# Editing an antibody against a Gordonia DUF3263 protein

The target is a DUF3263 domain-containing protein from the bacterium Gordonia, and the sequence used here may be one domain of it. The site is mostly helical, with aromatic and charged side chains from near the start of the chain and a row of alanines and charged residues further along.

The target sequence is: MVAFAQRWYRYGGGDPSDIMIEFGLSERDYFLRLRDALGDHQGLDPQTAADIAAVVARRLDELGPRTDGESLSRAASA

The binder is an antibody Fv, which starts as: VH: EVKLEESGGGLVQPGGSMKLSCAASGFTFSSYWMDWVRQSPEKGLEWVAEIKTKSNNYATNYAESVKGRFTISRDDSRSVVYLQMNNLKPEDTGIYYCTGYLFKYWGQGTTLTVSS VL: DIVLTQSPASLAVSLGQRATISCRASESVSVLGIDLLNWFQQKAGQPPKFLIYAASKLQSGVPARFSGSGSGTDFSLIIHPVEEDDTAVYFCQQILKPPSTFGGGTKLEIK

Here is the predicted structure of the unmutated complex.
């Protein structure tokens, strides 16, 4: 997840279709897991981590609150 | 519709000062890094400055040619980005563009002329 | 700074033919397998218009006759078939290493 974010954060953090292909996750669940992974990641440059965290915050804000009944997606093609 | 509108350009003497503004609408302005890019016949397109978001503590970066003379700032409540330009030089002459949403959207530009 | 060198400086292409514009970077603009290179179109009296990102991905609303190719240091913008509306100057941009830099531009004319 962190390597994918390092590739794509300058372009907005990744398209939902690419996220589904790579991880089998919904857009929301990917960014929630990425947020947690950033908190634990060793060796990531602090400026890069801050930039990725800003992208995560934006993407989650654009999605709005999680509704009841939403769940993690499973990989469709991996 | 995303819209960026620059203002504040004009004619100024060398050593003078000018403040540019860029009003933004049609997107969540506070969530996006904002940049100024200038264009001249001599140097083409030249990145000038960036300002990041609250999540980045509003970190700023400047081109070496303007460092110490120019200050980028933003007002998220008004959706405006500014460029304060001090100690202006003839080589600062050009069209100044406000750009955002990761360089996807650009304003029409405002012209700065630094000449005696 | 990463220098982007575009060639040719200008070209004239017949309507319906192929235009190829080159951009060469002084060092790699790749990170983890992704090329951080953009292409813009600028028509007279207008700001740059975002066309292509990540070397080859089309921005939404850009016609499929535009394509990008290349990797690392050598990149191309390809327009096929060329239409009258394509008369413009085209710029490449790298966003990997601050300061972000632009190529010198390539003027496309329809003959």
């Amino acid at each position: 997840m962190v390597a994918f974010a390092q590739r794509w954060y300058r372009y907005g953090g990744g398209d939902p279709s690419d996220i589904m292909i790579e991880f089998g996750l919904s857009e929301r669940d990917y960014f929630l897991r990425l947020r947690d992974a950033l908190g634990d990641h060793q060796g990531l440059d602090p400026q890069t981590a801050a930039d990725i965290a800003a992208v995560v915050a934006r993407r989650l804000d654009e999605l709005g609150p999680r509704t009841d009944g939403e769940s993690l997606s499973r990989a469709a093609s991996a | 519709e995303v819209k960026l509108e620059e203002s504040g350009g004009g004619l100024v003497q060398p050593g003078g000062s000018m403040k540019l503004s860029c009003a933004a609408s049609g997107f969540t302005f506070s969530s996006y890094w904002m940049d100024w890019v200038r264009q001249s016949p001599e140097k083409g397109l030249e990145w000038v400055a960036e300002i990041k978001t609250k999540s980045n503590n509003y970190a700023t970066n400047y081109a070496e040619s303007v460092k110490g003379r120019f200050t980028i700032s933003r007002d998220d409540s008004r959706s405006v980005v500014y460029l304060q330009m001090n100690n202006l030089k003839p080589e600062d002459t050009g069209i100044y563009y406000c750009t955002g949403y990761l360089f996807k959207y650009w304003g029409q530009g405002t012209t700065l002329t630094v000449s005696s | 700074d990463i220098v982007l060198t575009q060639s040719p400086a200008s070209l004239a292409v017949s309507l319906g033919q192929r235009a190829t514009i080159s951009c060469r970077a002084s060092e790699s603009v790749s990170v983890l397998g992704i090329d951080l290179l953009n292409w813009f179109q600028q028509k007279a009296g207008q700001p740059p218009k975002f066309l292509i990102y990540a070397a080859s991905k089309l921005q939404s609303g850009v016609p499929a006759r535009f394509s990008g190719s290349g990797s690392g240091t050598d990149f191309s913008l390809i327009i096929h078939p060329v239409e009258e509306d394509d008369t413009a100057v085209y710029f490449c941009q790298q966003i990997l290493k601050p300061p972000s830099t632009f190529g010198g531009g390539t003027k496309l004319e329809i003959k």

Every structure and binding effect below is a computed estimate that experiments would have to confirm. Binder residues carry VH or VL, for the heavy or light variable domain, and all others belong to the target. Numbering runs sequentially along each chain and follows no antibody scheme. Each mutant is built from, and compared with, the best design so far, called the parent sequence.

## 1. VL Leu37 and Tyr53

The edits are VL leucine 37 to valine and VL tyrosine 53 to phenylalanine. The leucine's backbone hydrogen-bonds to target Tyr11, and the tyrosine, a framework residue, rests against it. Is the predicted binder stronger, weaker or unchanged?

Much weaker. No reliable bound arrangement emerges, so contacts cannot show which of these conservative edits does the damage.

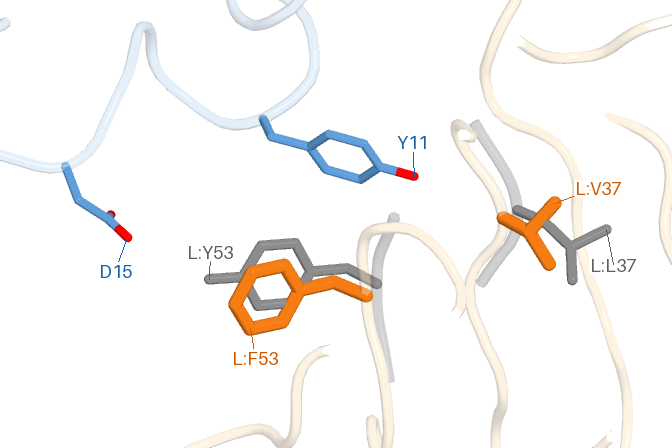
VL tyrosine 53 to phenylalanine and leucine 37 to valine, overlaid on the parent complex, with old side chains gray, new ones orange, and target Tyr11 and Asp15 blue. The close-ups each come from a single predicted structure, whose polar contacts are dashed; the text counts only contacts that most of the models share.

## 2. VH Asn56 and Leu102

This mutant changes VH asparagine 56 to histidine and VH leucine 102 to isoleucine. The asparagine hydrogen-bonds to target Asp51 and the Ala50 backbone, while the leucine touches Arg10 and Tyr11. What happens to binding?

It is predicted to deteriorate sharply, and the antibody's placement becomes uncertain. Histidine may be unable to reproduce the small amide's hydrogen bonds, though the isoleucine could also be responsible.

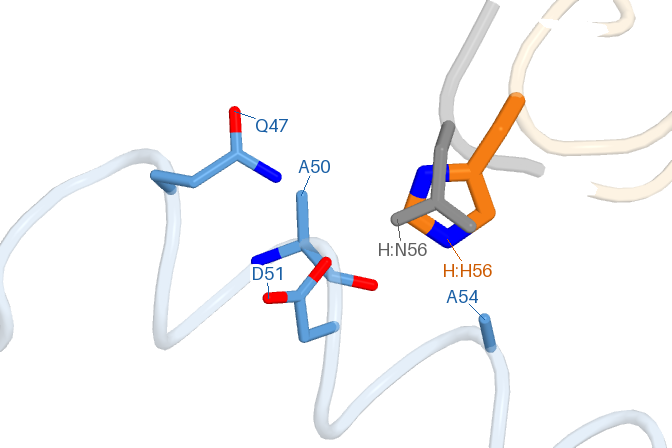
VH asparagine 56 to histidine, with target Gln47, Ala50, Asp51 and Ala54.

## 3. VH Ser31 and Ser55

Here the edits are VH serine 31 to leucine and VH serine 55 to proline. The serines touch target Arg58 and Ala54, respectively. Is binding diminished in this mutant?

No, predicted binding is enhanced, and both edits enter the parent sequence. VH Leu31 lies against Arg58 and Asp61, with a backbone hydrogen bond to Arg58, and VH Pro55 covers Ala53 and Ala54. Nearby, VH Thr28 gains a hydrogen bond to Asp61, and VH Trp33 trades Tyr9 for Ala54. Extra nonpolar surface probably suits this helix, but neither edit can be credited alone.

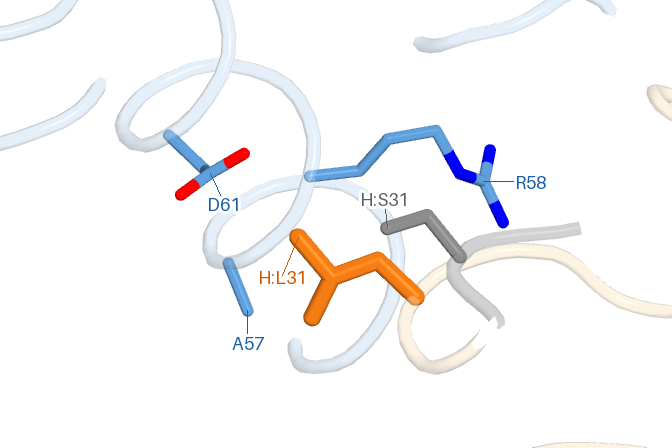
VH serine 31 to leucine, with target Ala57, Arg58 and Asp61.

## 4. VH Leu102

The single edit is VH leucine 102 to proline, in the third heavy-chain binding loop, where leucine contacts target Arg10 and Tyr11. How does it alter the interaction?

The modelled interaction is enhanced, so the proline is kept. It touches only Tyr11, but VH Tyr101 moves from Arg58 to Arg10, VH Trp33 regains Tyr9, and VL Ile34 reaches Tyr11. Proline restricts the backbone and may hold the loop in a shape that serves its neighbors.

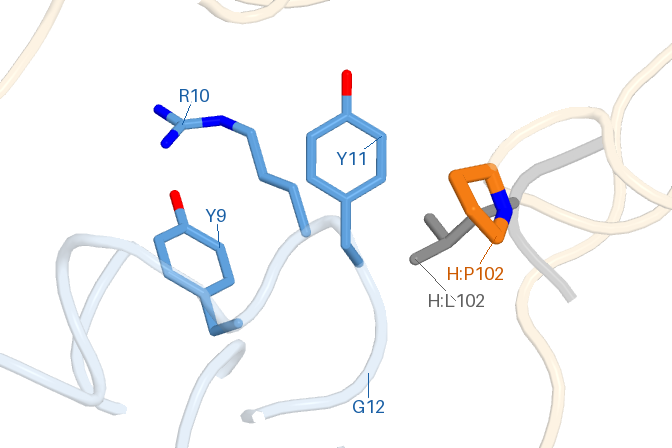
VH leucine 102 to proline, with target Tyr9, Arg10, Tyr11 and Gly12.

## 5. VH Trp33, VL Tyr53 and VL Ala54

This mutant combines VH tryptophan 33 to tyrosine, VL tyrosine 53 to valine and VL alanine 54 to isoleucine. The tryptophan spans target Tyr9, Asp51 and Ala54. Both VL residues touch Tyr11, and the alanine adds a backbone hydrogen bond to it and contact with Trp8. Does that make a stronger binder, a weaker one, or neither?

A far weaker one, by prediction, with no dependable complex to inspect. Shrinking two aromatics may leave gaps, while enlarging the alanine may cause crowding.

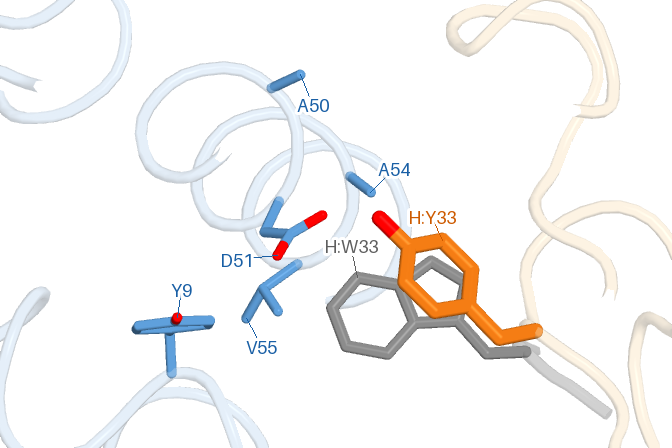
VH tryptophan 33 to tyrosine, overlaid on the parent complex, with target Tyr9, Ala50, Asp51, Ala54 and Val55.

## 6. VH Tyr101

VH Tyr101 leans on target Arg10. What happens to binding with the edit VH tyrosine 101 to tryptophan?

Computed binding deteriorates, and tyrosine stays. The larger ring reaches Arg10, Tyr11, Gly12 and Arg58, but VH Trp33 loses Tyr9 and VL Ile34 loses Tyr11. One residue's extra contacts may come at the expense of the surrounding fit.

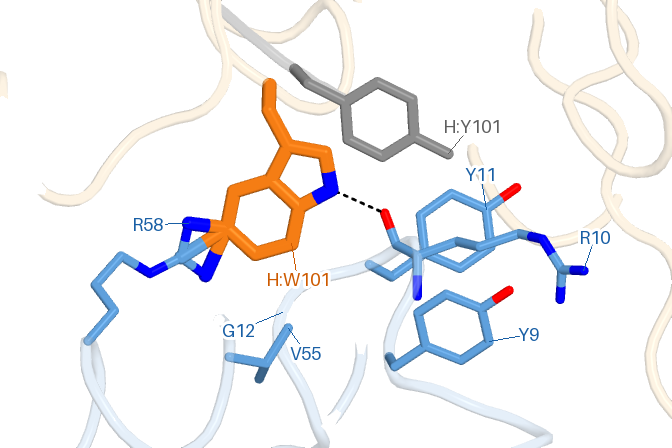
VH tyrosine 101 to tryptophan, with target Tyr9, Arg10, Tyr11, Gly12, Val55 and Arg58.

## 7. VL Ile95

The edit is VL isoleucine 95 to proline, in the third light-chain binding loop, where isoleucine sits against target Arg10 and Tyr11. Is binding diminished?

Yes, predicted binding is greatly diminished. Proline only grazes Tyr11, which suggests that this stretch of the target needs the reach of isoleucine's nonpolar side chain.

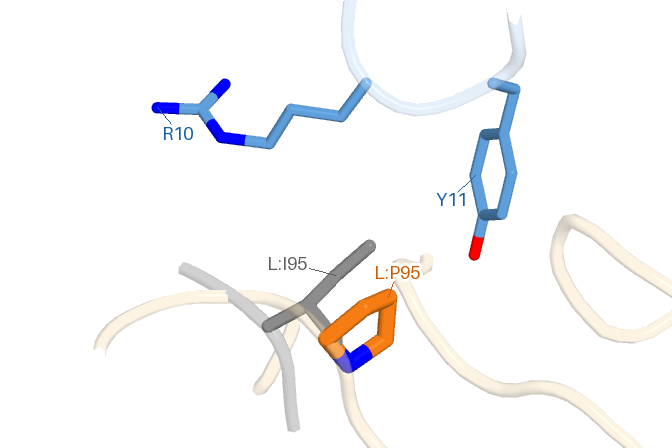
VL isoleucine 95 to proline, with target Arg10 and Tyr11.

## 8. VH Leu31 and Tyr101

This mutant returns VH leucine 31 to serine and changes VH tyrosine 101 to alanine. The leucine contacts target Arg58 and Asp61, and the tyrosine contacts Arg10. How is the interaction altered?

The computed interaction is greatly diminished. Serine keeps only Arg58, and alanine makes no lasting contact. The antibody shifts, with VH Trp33 losing Tyr9 and Ala54 and VH Pro102 losing Tyr11. One or both of the larger side chains probably help seat it.

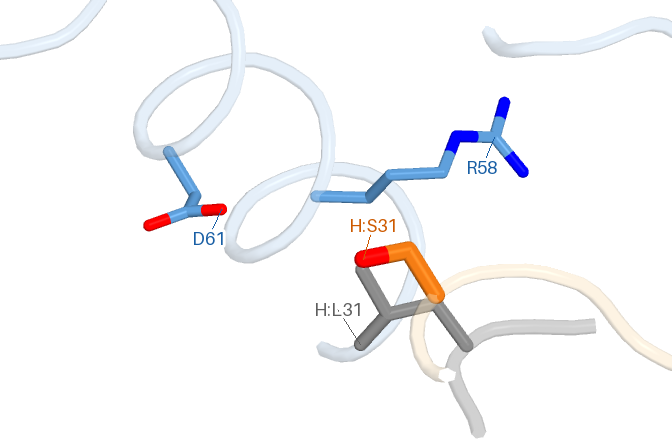
VH leucine 31 to serine, with target Arg58 and Asp61.

## 9. VH Tyr32, VL Val31 and VL Asn38

The edits are VH tyrosine 32 to glutamate, VL valine 31 to glutamine and VL asparagine 38 to serine. The tyrosine touches target Arg58 and hydrogen-bonds to Glu62, the valine just brushes Arg10, and the asparagine both touches and hydrogen-bonds to Tyr11. Is this binder stronger, weaker or the same?

It is predicted to be stronger, and all three edits join the parent sequence. VH Glu32 forms a salt bridge with Arg58, VL Gln31 hydrogen-bonds to Arg10, and VL Ser38 keeps the bond to Tyr11. Elsewhere, VL Tyr53 gains a hydrogen bond to Asp15, VH Thr28 settles against Asp61, and VH Leu31 reaches Ala57.

Together, the new polar pairings seem to outweigh the costs. VH Glu32 sits near the equally negative Glu62, VH Trp33 loses Tyr9, and Tyr11 loses both its contact with VL Ile34 and its backbone hydrogen bond from VL Ala54.

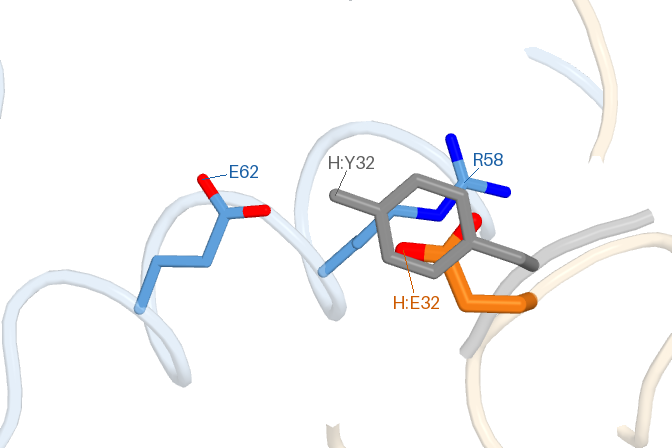
VH tyrosine 32 to glutamate, with target Arg58 and Glu62.

## 10. VH Asn56, VL Ile34 and VL Lys57

This mutant carries VH asparagine 56 to tryptophan, VL isoleucine 34 to tyrosine and VL lysine 57 to histidine. The asparagine hydrogen-bonds to target Asp51, and the isoleucine touches Arg7 and Trp8. The lysine lies along Trp8 and forms salt bridges with Asp15 and Asp18. What becomes of binding?

It is expected to deteriorate badly, and no trustworthy complex results. Mostly neutral histidine would be a poor substitute in those salt bridges, and the two bulky aromatics may not fit.

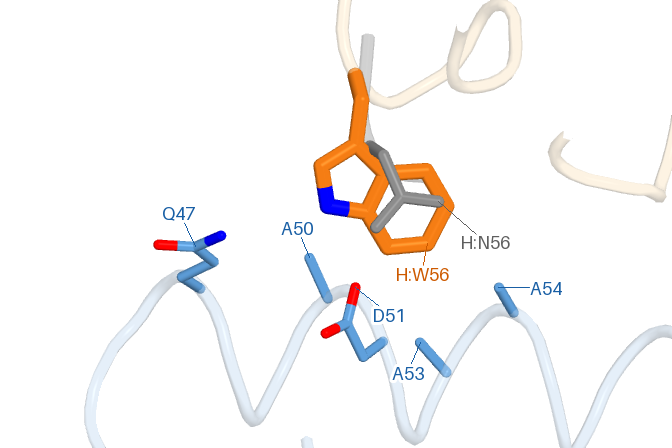
VH asparagine 56 to tryptophan, overlaid on the parent complex, with target Gln47, Ala50, Asp51, Ala53 and Ala54.

## 11. VL Ile34 and Leu37

The edits are VL isoleucine 34 to phenylalanine and VL leucine 37 to methionine. The isoleucine meets target Arg7 and Trp8, and the leucine's backbone bonds to Tyr11. Is binding diminished here?

Yes, modelled binding is diminished. Phenylalanine keeps both contacts and adds Tyr11, and methionine preserves the backbone bond, so the contacts do not explain the decline.

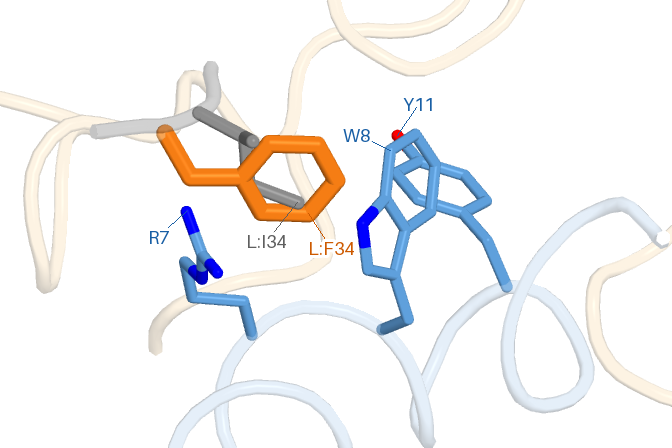
VL isoleucine 34 to phenylalanine, with target Arg7, Trp8 and Tyr11.

## 12. VL Leu32

VL Leu32 rests on target Gln6 and Arg7. How does changing VL leucine 32 to isoleucine alter the interaction?

It leaves the predicted interaction about the same, and the parent sequence keeps leucine. Isoleucine exchanges the packing for a backbone hydrogen bond to Arg7, apparently an even trade.

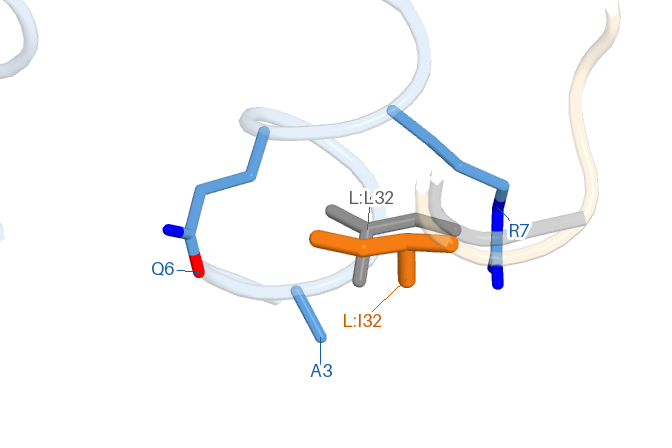
VL leucine 32 to isoleucine, with target Ala3, Gln6 and Arg7.

## 13. VL Ile34 and Ala54

This mutant changes VL isoleucine 34 to tryptophan and VL alanine 54 to tyrosine. Both original residues touch target Trp8, with the isoleucine also on Arg7 and the alanine on Tyr11. Is the result stronger, weaker or unchanged?

Far weaker, as computed, with no well-defined binding position. Two large rings may be more than the space around Trp8 can hold.

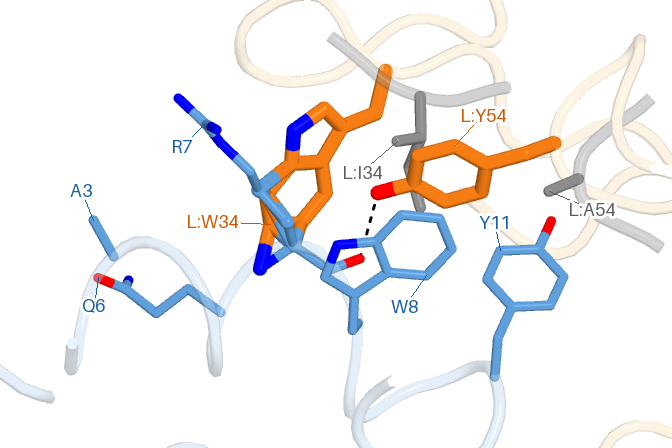
VL alanine 54 to tyrosine and isoleucine 34 to tryptophan, with target Ala3, Gln6, Arg7, Trp8 and Tyr11.

## 14. VL Ala54 and Lys57

The edits are VL alanine 54 to isoleucine and VL lysine 57 to tyrosine. The alanine adjoins target Trp8 and Tyr11, while the lysine touches Trp8 and pairs with Asp15 and Asp18. What happens to binding?

Predicted binding deteriorates severely, leaving the complex too uncertain to read. Crowding beside the target's rings and loss of the positive charge are both plausible causes.

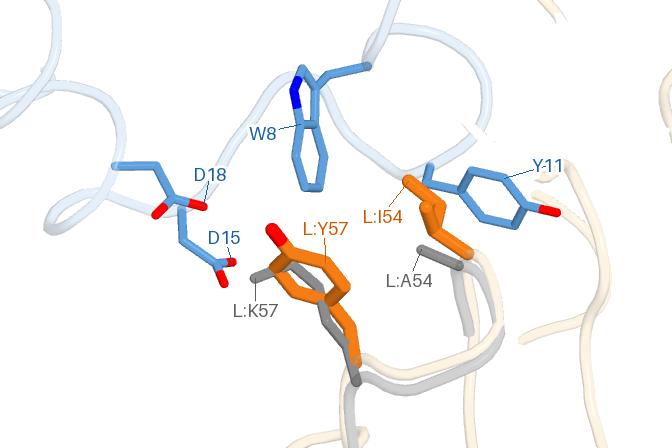
VL lysine 57 to tyrosine and alanine 54 to isoleucine, with target Trp8, Tyr11, Asp15 and Asp18.

## 15. VH Pro55, VH Asn56 and VL Ile95

This mutant combines VH proline 55 to tyrosine, VH asparagine 56 to lysine and VL isoleucine 95 to tryptophan. The proline covers target Ala53 and Ala54, and the asparagine bonds to Asp51. The isoleucine contacts Arg10 and Tyr11, with a backbone hydrogen bond to Arg10. Is binding diminished?

Yes, the prediction is a steep drop, without a credible bound structure. Lysine could in principle pair with Asp51, but all three edits add bulk, which may prevent a close fit.

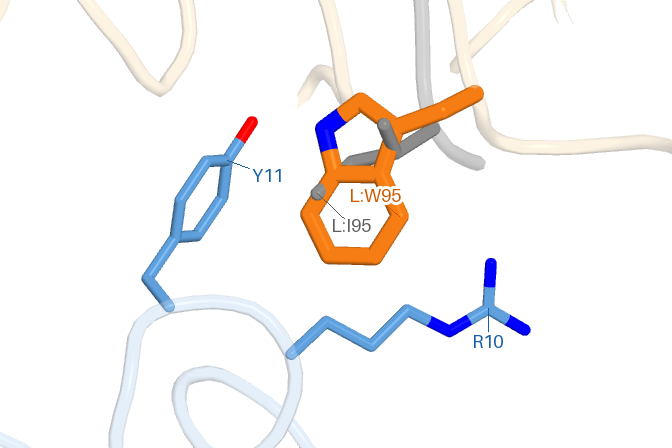
VL isoleucine 95 to tryptophan, with target Arg10 and Tyr11.

## 16. VL Gln31 and Ile95

The edits are VL glutamine 31 to leucine and VL isoleucine 95 to arginine. The glutamine hydrogen-bonds to target Arg10, and the isoleucine holds Arg10 and Tyr11. How does the interaction change?

The modelled interaction is much diminished, and the antibody cannot be placed with confidence. Leucine's side chain cannot hydrogen-bond, and a new arginine may repel Arg10.

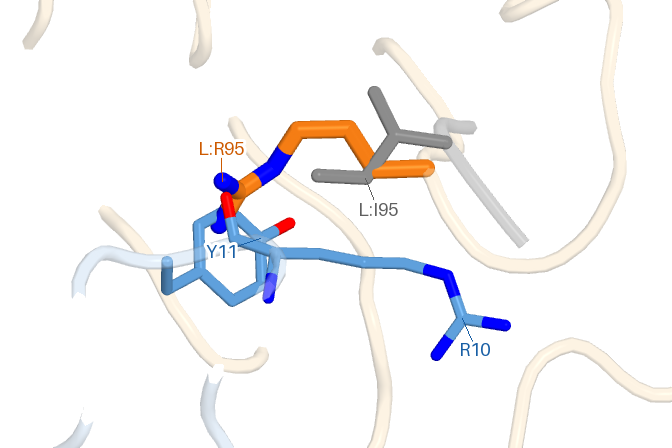
VL isoleucine 95 to arginine, overlaid on the parent complex, with target Arg10 and Tyr11.

## What this target wants from a binder

The best design is mutant 9, predicted to bind far better than the start, with a confidently modelled interface. It carries VH Leu31, Glu32, Pro55 and Pro102, together with VL Gln31 and Ser38.

Its sequence is: VH: EVKLEESGGGLVQPGGSMKLSCAASGFTFSLEWMDWVRQSPEKGLEWVAEIKTKPNNYATNYAESVKGRFTISRDDSRSVVYLQMNNLKPEDTGIYYCTGYPFKYWGQGTTLTVSS VL: DIVLTQSPASLAVSLGQRATISCRASESVSQLGIDLLSWFQQKAGQPPKFLIYAASKLQSGVPARFSGSGSGTDFSLIIHPVEEDDTAVYFCQQILKPPSTFGGGTKLEIK

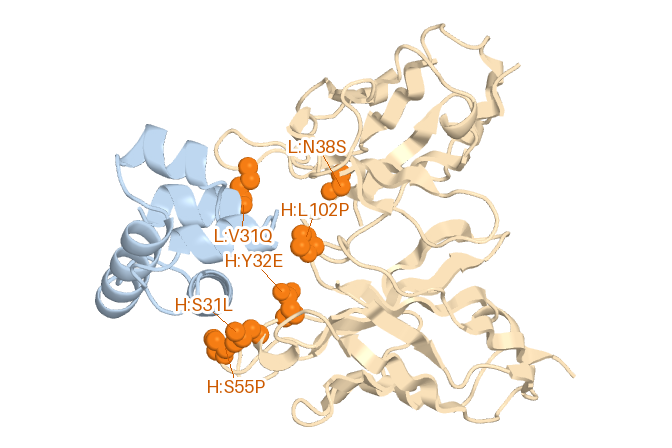
The final complex, with the target pale blue, the binder pale orange and side chains that differ from the start as orange spheres.

Around the target loop bearing Arg10 and Tyr11, the predictions favor close packing from VH Tyr101, VH Pro102, VL Leu36, VL Tyr53 and VL Ile95, with hydrogen bonds from VL Gln31, VL Ser38 and the VL Leu37 backbone. Single edits give the clearest preferences: proline over leucine at VH 102, tyrosine over tryptophan at VH 101, and isoleucine over proline at VL 95.

Beside target Arg7 and Trp8, they favor aliphatic side chains: leucine or isoleucine at VL 32, isoleucine at VL 34 and a small alanine at VL 54. Along the helix from Ala50 to Glu62, they favor nonpolar cover from VH Leu31, Trp33 and Pro55, with hydrogen bonds from VH Thr28 and Asn56. Opposite charges complete the interface, with VH Lys52 facing Asp51, VH Glu32 facing Arg58, and VL Lys57 facing Asp15 and Asp18.

The predictions argue against enlarging VH Asn56, VL Ile34 or VL Ala54, replacing VL Leu37, Tyr53 or Lys57, or putting bulk or positive charge at VL 95. Those warnings come from combined edits, so each is less certain individually. Overall, the predictions favor snug packing and matched polar partners over larger rings that simply touch more of the target.